# Fitting a Minibinder to a Basic, Helical Surface

The surface we want to cover is mostly helical and rich in lysine and arginine, with hydrophobic side chains scattered among the charges. It belongs to a bacterial Rho termination factor-like N-terminal domain-containing protein.

Here is the target sequence: MDYSYKDLKQKTVAQLREIASGIEHEAVQGYTQLNKDHLLEAICKALNIDMYQHRRAVGVDKAKIKVEIRKLKRERDRLLEEKGDSKKLKKVRKEIKLLKNKLRRALVVTQ

And here is our starting minibinder, 78 residues long: SEEEKEERRIRILRYEEKIEDKIDDFIYSLFDLFDIVLYDLGPEAAEEVKEEILELAREADRLKKRLKRLVEEAEAAQ

The two are predicted to dock like this:
Amino acid sequence: MDYSYKDLKQKTVAQLREIASGIEHEAVQGYTQLNKDHLLEAICKALNIDMYQHRRAVGVDKAKIKVEIRKLKRERDRLLEEKGDSKKLKKVRKEIKLLKNKLRRALVVTQ
Amino acid sequence: SEEEKEERRIRILRYEEKIEDKIDDFIYSLFDLFDIVLYDLGPEAAEEVKEEILELAREADRLKKRLKRLVEEAEAAQ
């Protein structure tokens, strides 16, 4: 009886009430009086389903990439200001480009 | 002169990097908004705004390209 949030979200109120009727948990007491949104929330609470669990894994990966890009942009700007080693500047710009491409791919996964 | 050409090339690069940084910041902010909607409000809410956010990102990329071209044209006219 393992449900995901996605599975539960697609169900009708009648289907959700049937599921709630089989759950021994105080969170679903009075389930017949709940509208769909409240019933869905009650079932997720009773079954310990994290309605938004996907966000944390994806957000951490993107945040790490953004931090590295900011670090490299600071080095790029320093090299430009000092008219520094053009070989280092090219390398830093290439690394920024690779990380920006990686970030863009992560942003568009569900297209 | 070769020195003057190199100075112009570096000016173009500085302007183009500034433009790209600003456009990147805007695009990343758009996708941060999408993440807030998706993960805090749920997938139905996110689907309502998905195409609008993607179109804004595409428009920002088009603007970035146009601005870089304008910088290059302005420096070539000098």

Every structure and binding outcome you will meet is predicted by computer, and none is measured. Each trial makes one replacement in the template, meaning the best binder so far, and is judged against it.

## 1. Tryptophan in place of Tyr39

We begin on the binder's first helix, where Tyr39 rests against the target's Arg55. The predicted effect of tryptophan is neutral, so the template stays. The larger ring keeps that contact and also reaches target Tyr52, but the extra surface apparently adds little.

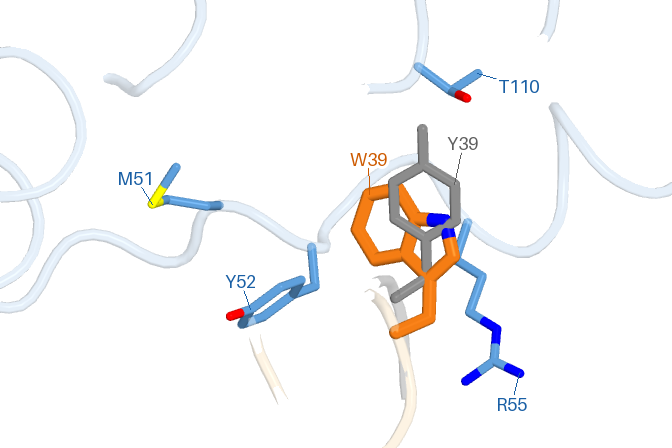
Tryptophan (orange) in place of Tyr39 (gray, overlaid on the new pose), with target Met51, Tyr52, Arg55 and Thr110 in blue. In every panel, a dashed line is a polar contact in that particular model; a bond that most other predictions lack is treated as absent in the text.

## 2. Glutamate in place of Phe31

Binder Phe31 lies against the target's Leu107. What happens if the ring gives way to an acid? The predicted effect is positive, and Glu31 enters the template.

Glutamate still touches that leucine and adds salt bridges to target Arg55 and Lys62, so it probably suits these basic surroundings better. The pose also shifts: binder Leu38 meets target Tyr52, while binder Leu13 leaves target Leu80. The gain may therefore not be purely local.

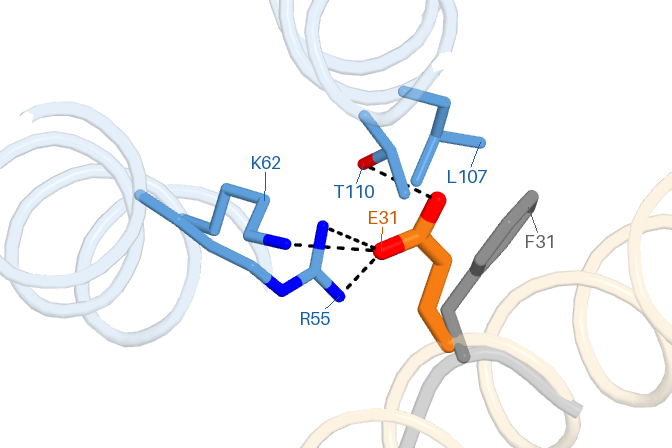
Glutamate in place of Phe31, the old binder overlaid on the new pose, with target Arg55, Lys62 and Leu107.

## 3. Phenylalanine in place of Lys68

On the binder's second helix, Lys68 makes no lasting contact with the target. Phenylalanine here has a negative predicted effect, and we keep lysine. The variant has no reliable pose, and the contacts do not explain the loss.

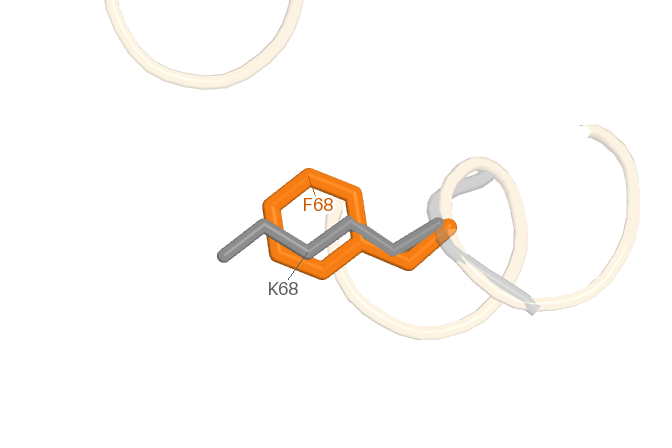
Phenylalanine in place of Lys68, overlaid on the earlier pose, with no target residue near enough to draw.

## 4. Lysine in place of Tyr28

Binder Tyr28 nestles against the target's Lys66, Leu103 and Leu107. With lysine, the predicted effect is strongly negative, and tyrosine stays. The binder can no longer be placed with confidence. Plausibly, we have uncovered the leucines while bringing a positive charge to an already positive surface.

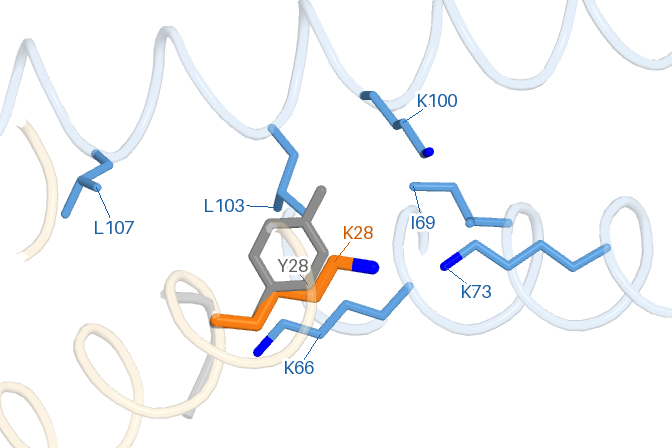
Lysine in place of Tyr28, with target residues including Lys66, Leu103 and Leu107.

## 5. Proline in place of Leu38

Late in the binder's first helix, Leu38 touches target Tyr52. Proline brings a large negative predicted effect, so the template is unchanged. No dependable pose emerges. Proline lacks the backbone amide hydrogen that a helix uses for hydrogen bonding, so I suspect a disturbed helix more than a lost contact.

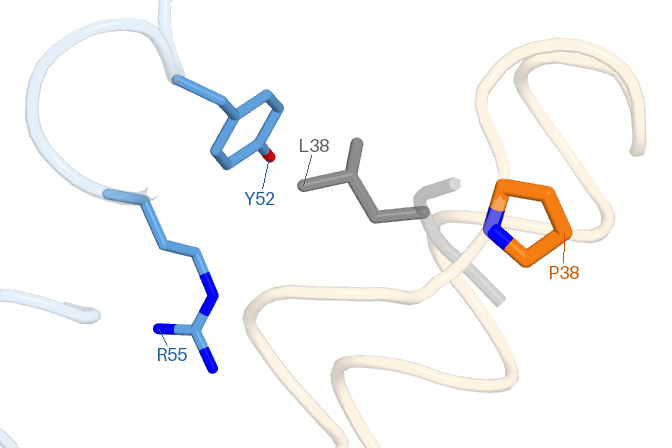
Proline in place of Leu38, overlaid on the earlier pose, near target Tyr52 and Arg55.

## 6. Tyrosine in place of Asp21

Binder Asp21 forms salt bridges with the target's Lys73, Arg76 and Lys100. When we try tyrosine, the predicted effect is strongly negative, and we retain aspartate. There is no trustworthy pose to inspect, but a bulky neutral ring presumably cannot stand in for a compact acid amid these positive charges.

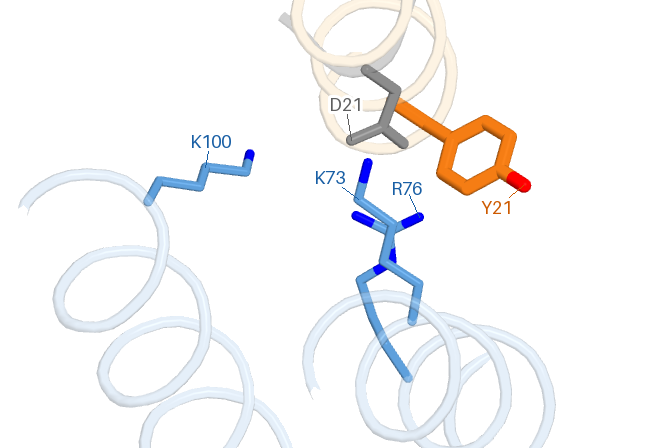
Tyrosine in place of Asp21, among target Lys73, Arg76 and Lys100.

## 7. Glutamate in place of Asp35

In the current template, Asp35 pairs with target Arg55. Glutamate keeps the charge and adds one methylene group. The predicted effect is strongly positive, and we carry Glu35 forward.

The longer acid pairs with target Lys62 instead. Binder Glu31 gives up its own bridge to target Arg55 and settles against that same lysine, while binder Phe34 and Lys50 meet target Val109. The extra reach seems to let this whole region seat better.

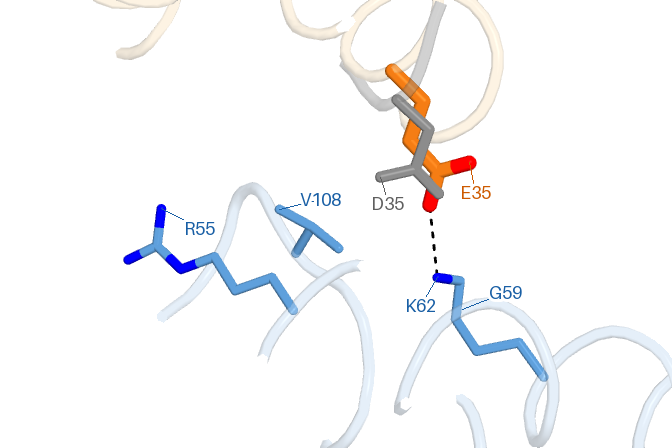
Glutamate in place of Asp35, with target Arg55, Gly59, Lys62 and Val108.

## 8. Asparagine in place of Asp25

Binder Asp25 makes a salt bridge to target Lys73, and asparagine offers nearly the same shape without the charge. The predicted effect is negative, and by a wide margin, so Asp25 remains. The variant's pose is uncertain, but with size hardly changed, the missing charge is the likely cause.

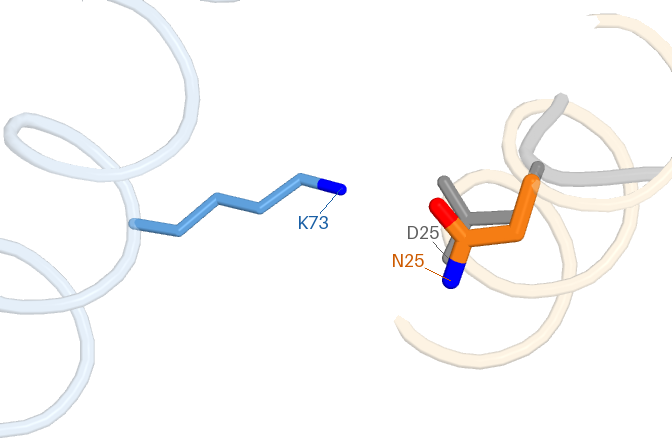
Asparagine in place of Asp25, overlaid on the earlier pose, beside target Lys73.

## 9. Arginine in place of Leu54

Back on the binder's second helix, Leu54 leans on the target's Val109 and Thr110. Arginine has a positive predicted effect and joins the template.

It lies along target Val109 and Gln111, forms a salt bridge with target Glu41, and hydrogen bonds to the target backbone at Val108 and Gln111. Its long stem probably does leucine's packing job while its charged tip secures the target's C-terminal end.

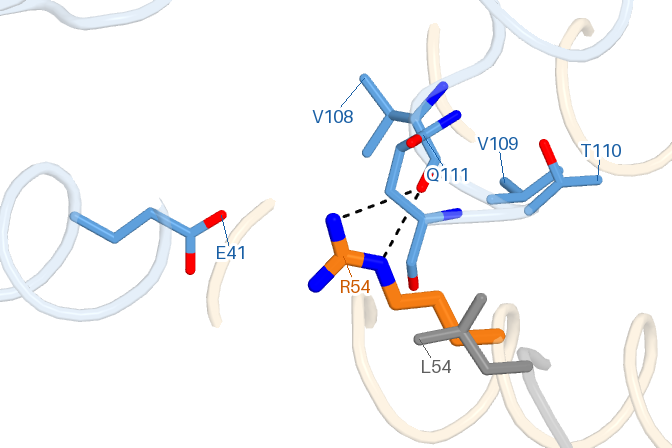
Arginine in place of Leu54, with target Glu41 and Val108 through Gln111.

## 10. Phenylalanine in place of Glu17

Toward the other end of the interface, binder Glu17 bridges the target's Arg76 and Arg93. For phenylalanine, the predicted effect is neutral, and we keep glutamate. The ring lies against both arginines and target Leu80, a leucine that binder Ile10 and Leu13 now touch too. Here, new packing may roughly repay the lost salt bridges.

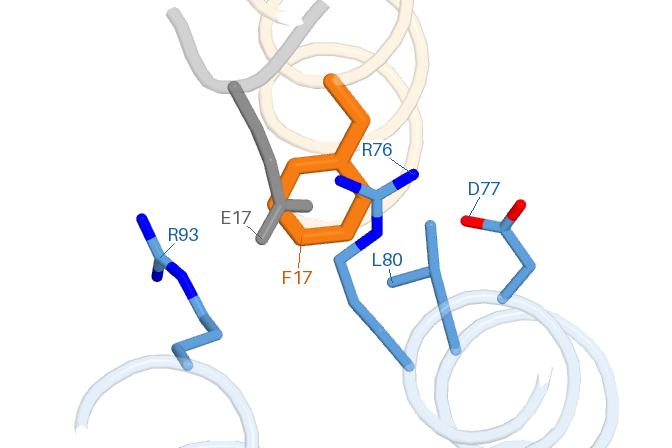
Phenylalanine in place of Glu17, with target Arg76, Asp77, Leu80 and Arg93.

## 11. Asparagine in place of Tyr28

We return to binder Tyr28, which now covers target Leu103 and Leu107. Asparagine's predicted effect is negative, leaving the template as it is. The small amide touches target Lys66 and misses both leucines. Since lysine also loses ground here, the common problem is probably the loss of hydrophobic cover.

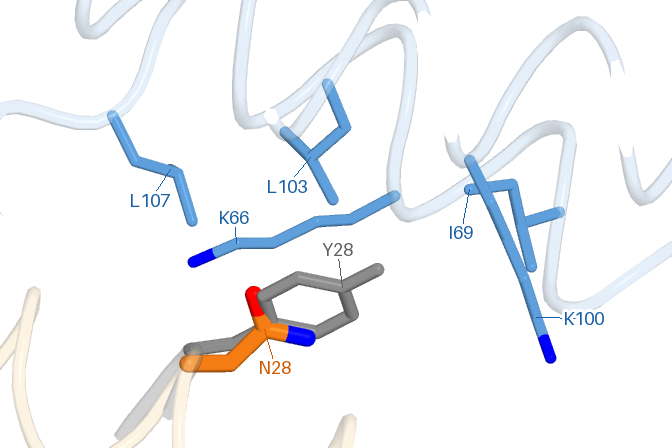
Asparagine in place of Tyr28, with target residues including Lys66, Leu103 and Leu107.

## 12. Tyrosine in place of Leu13

Binder Leu13 sits against target Arg93. With tyrosine, the predicted effect is negligible, and leucine stays. The ring meets the same arginine and finds no new partner, suggesting that this edge position has room for bulk but little use for it.

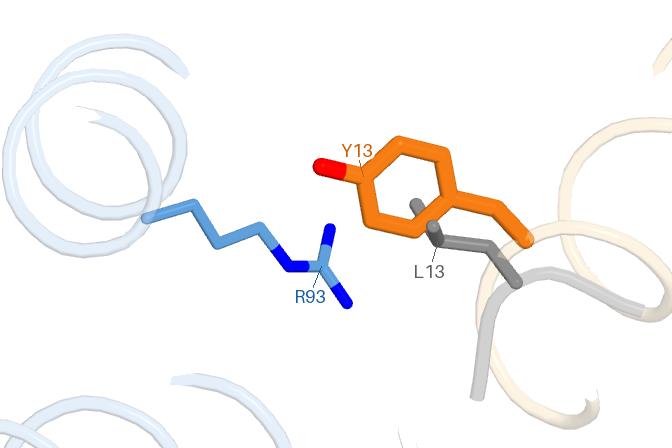
Tyrosine in place of Leu13, beside target Arg93.

## 13. Tryptophan in place of Glu17

Binder Glu17, still paired with target Arg76 and Arg93, now gives way to tryptophan. The predicted effect is negative, so we hold on to glutamate. Like phenylalanine, tryptophan touches target Arg76, Leu80 and Arg93, and binder Arg14 loses its bridge to target Asp77. The contacts do not clearly explain why the rings differ; perhaps the bulkier one fits too awkwardly to repay the lost charge.

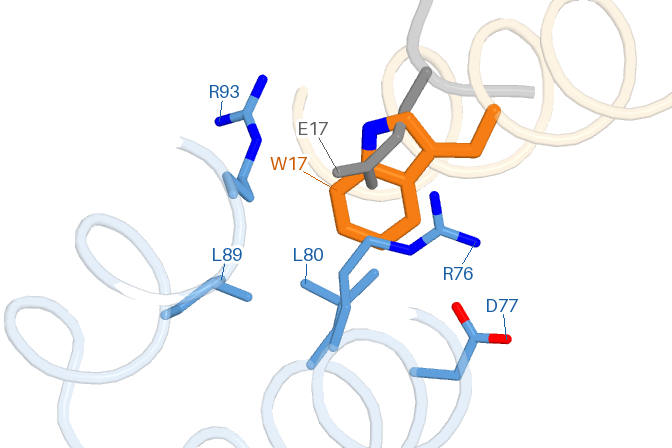
Tryptophan in place of Glu17, with target residues including Arg76, Leu80 and Arg93.

## 14. Tryptophan in place of Phe34

Binder Phe34 contacts the target's Tyr52 and Val108. Enlarging it to tryptophan has a neutral predicted effect, and the template stands. Both contacts survive, while binder Lys50 and Arg54 lose their salt bridges to target Glu41. Either the larger ring compensates, or those bridges contribute little.

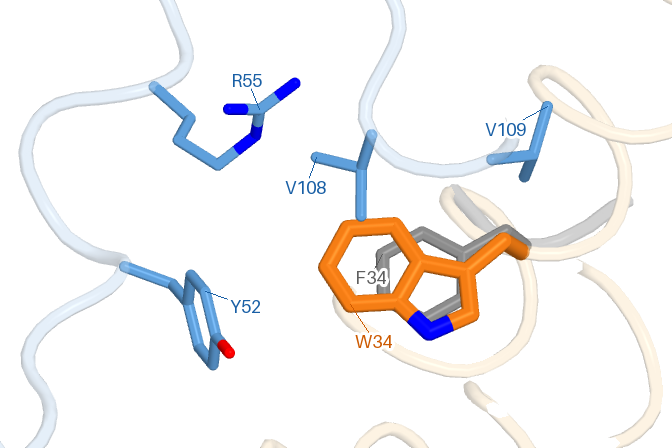
Tryptophan in place of Phe34, with target Tyr52, Arg55, Val108 and Val109.

## 15. Methionine in place of Ile27

Binder Ile27 only grazes the target's Arg104, Leu107, Val109 and Thr110. The predicted effect of methionine is negative, so isoleucine is retained. Methionine brushes the same residues except the leucine, which hardly explains the result. Possibly the branched, less flexible isoleucine supports the binder's own packing better.

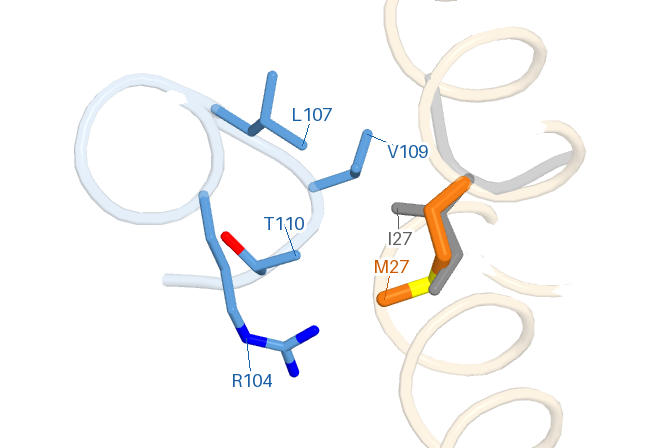
Methionine in place of Ile27, with target Arg104, Leu107, Val109 and Thr110.

## 16. Tyrosine in place of Phe34

Tyrosine adds a hydroxyl to binder Phe34, which rests on target Tyr52 and Val108. The predicted effect comes out neutral, and phenylalanine remains. The new ring keeps target Val108 and trades target Tyr52 for Val109, while binder Leu38 also leaves that tyrosine. This patch seems to accept several aromatic arrangements.

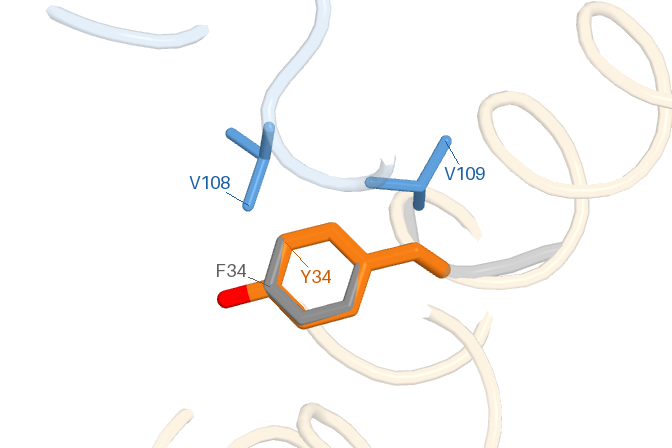
Tyrosine in place of Phe34, the old binder overlaid on the new pose, with target Val108 and Val109.

## 17. Glutamate in place of Leu38

Binder Leu38 lies against target Tyr52. Glutamate has essentially no predicted effect, and we keep the template. The acid only skims target His54, and binder Phe34 loses its contact with target Tyr52. Leucine's packing thus looks dispensable, which supports the idea that proline's problem lies in the backbone.

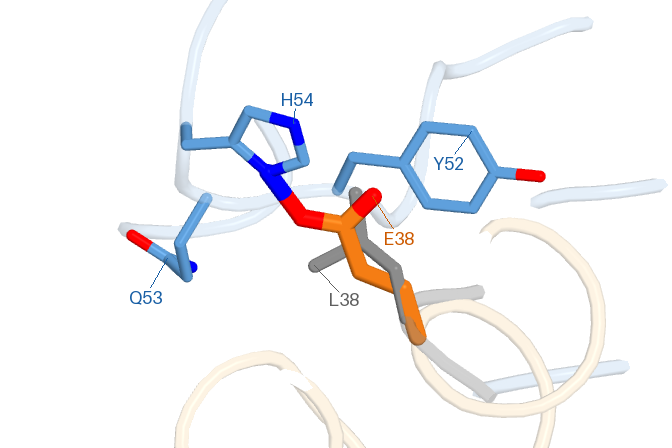
Glutamate in place of Leu38, the old binder overlaid on the new pose, with target Tyr52, Gln53 and His54.

## What this target wants from a binder

Here is the best design overall: SEEEKEERRIRILRYEEKIEDKIDDFIYSLEDLFEIVLYDLGPEAAEEVKEEIRELAREADRLKKRLKRLVEEAEAAQ

It carries glutamate in place of Phe31, glutamate in place of Asp35 and arginine in place of Leu54. Its predicted binding is far better than the starting design's, and its interface is modelled with confidence.

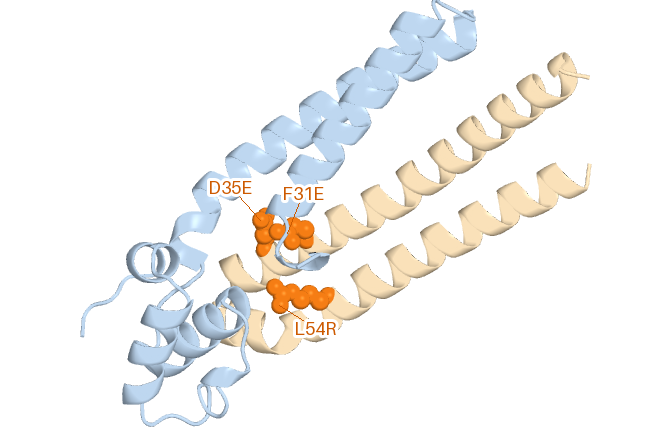
The whole final complex, with the target pale blue, the binder pale orange and the side chains that differ from the start as orange spheres.

Above all, the predictions favor an acidic face on the binder's first helix. Binder Asp21 engages target Lys73, Arg76 and Lys100, binder Asp25 pairs with target Lys73, and binder Glu31 and Glu35 converge on target Lys62. Length matters along with charge, since glutamate far outdoes aspartate at binder position 35.

Among those acids, the predictions favor keeping the ring of binder Tyr28 over target Leu103 and Leu107, with isoleucine at binder position 27. On the second helix, they favor Arg54, which combines packing with hydrogen bonds to the target's C-terminal backbone. Binder positions 13, 34 and 39 accept the aromatic replacements tried without gain, as position 17 accepts phenylalanine and position 38 glutamate.

In the binder, they argue against removing the charge at 21 or 25, putting lysine or asparagine at 28, and introducing tryptophan at 17 or proline at 38. Little contact with the target is no guarantee of freedom either: methionine at 27 and phenylalanine at 68 both weaken predicted binding.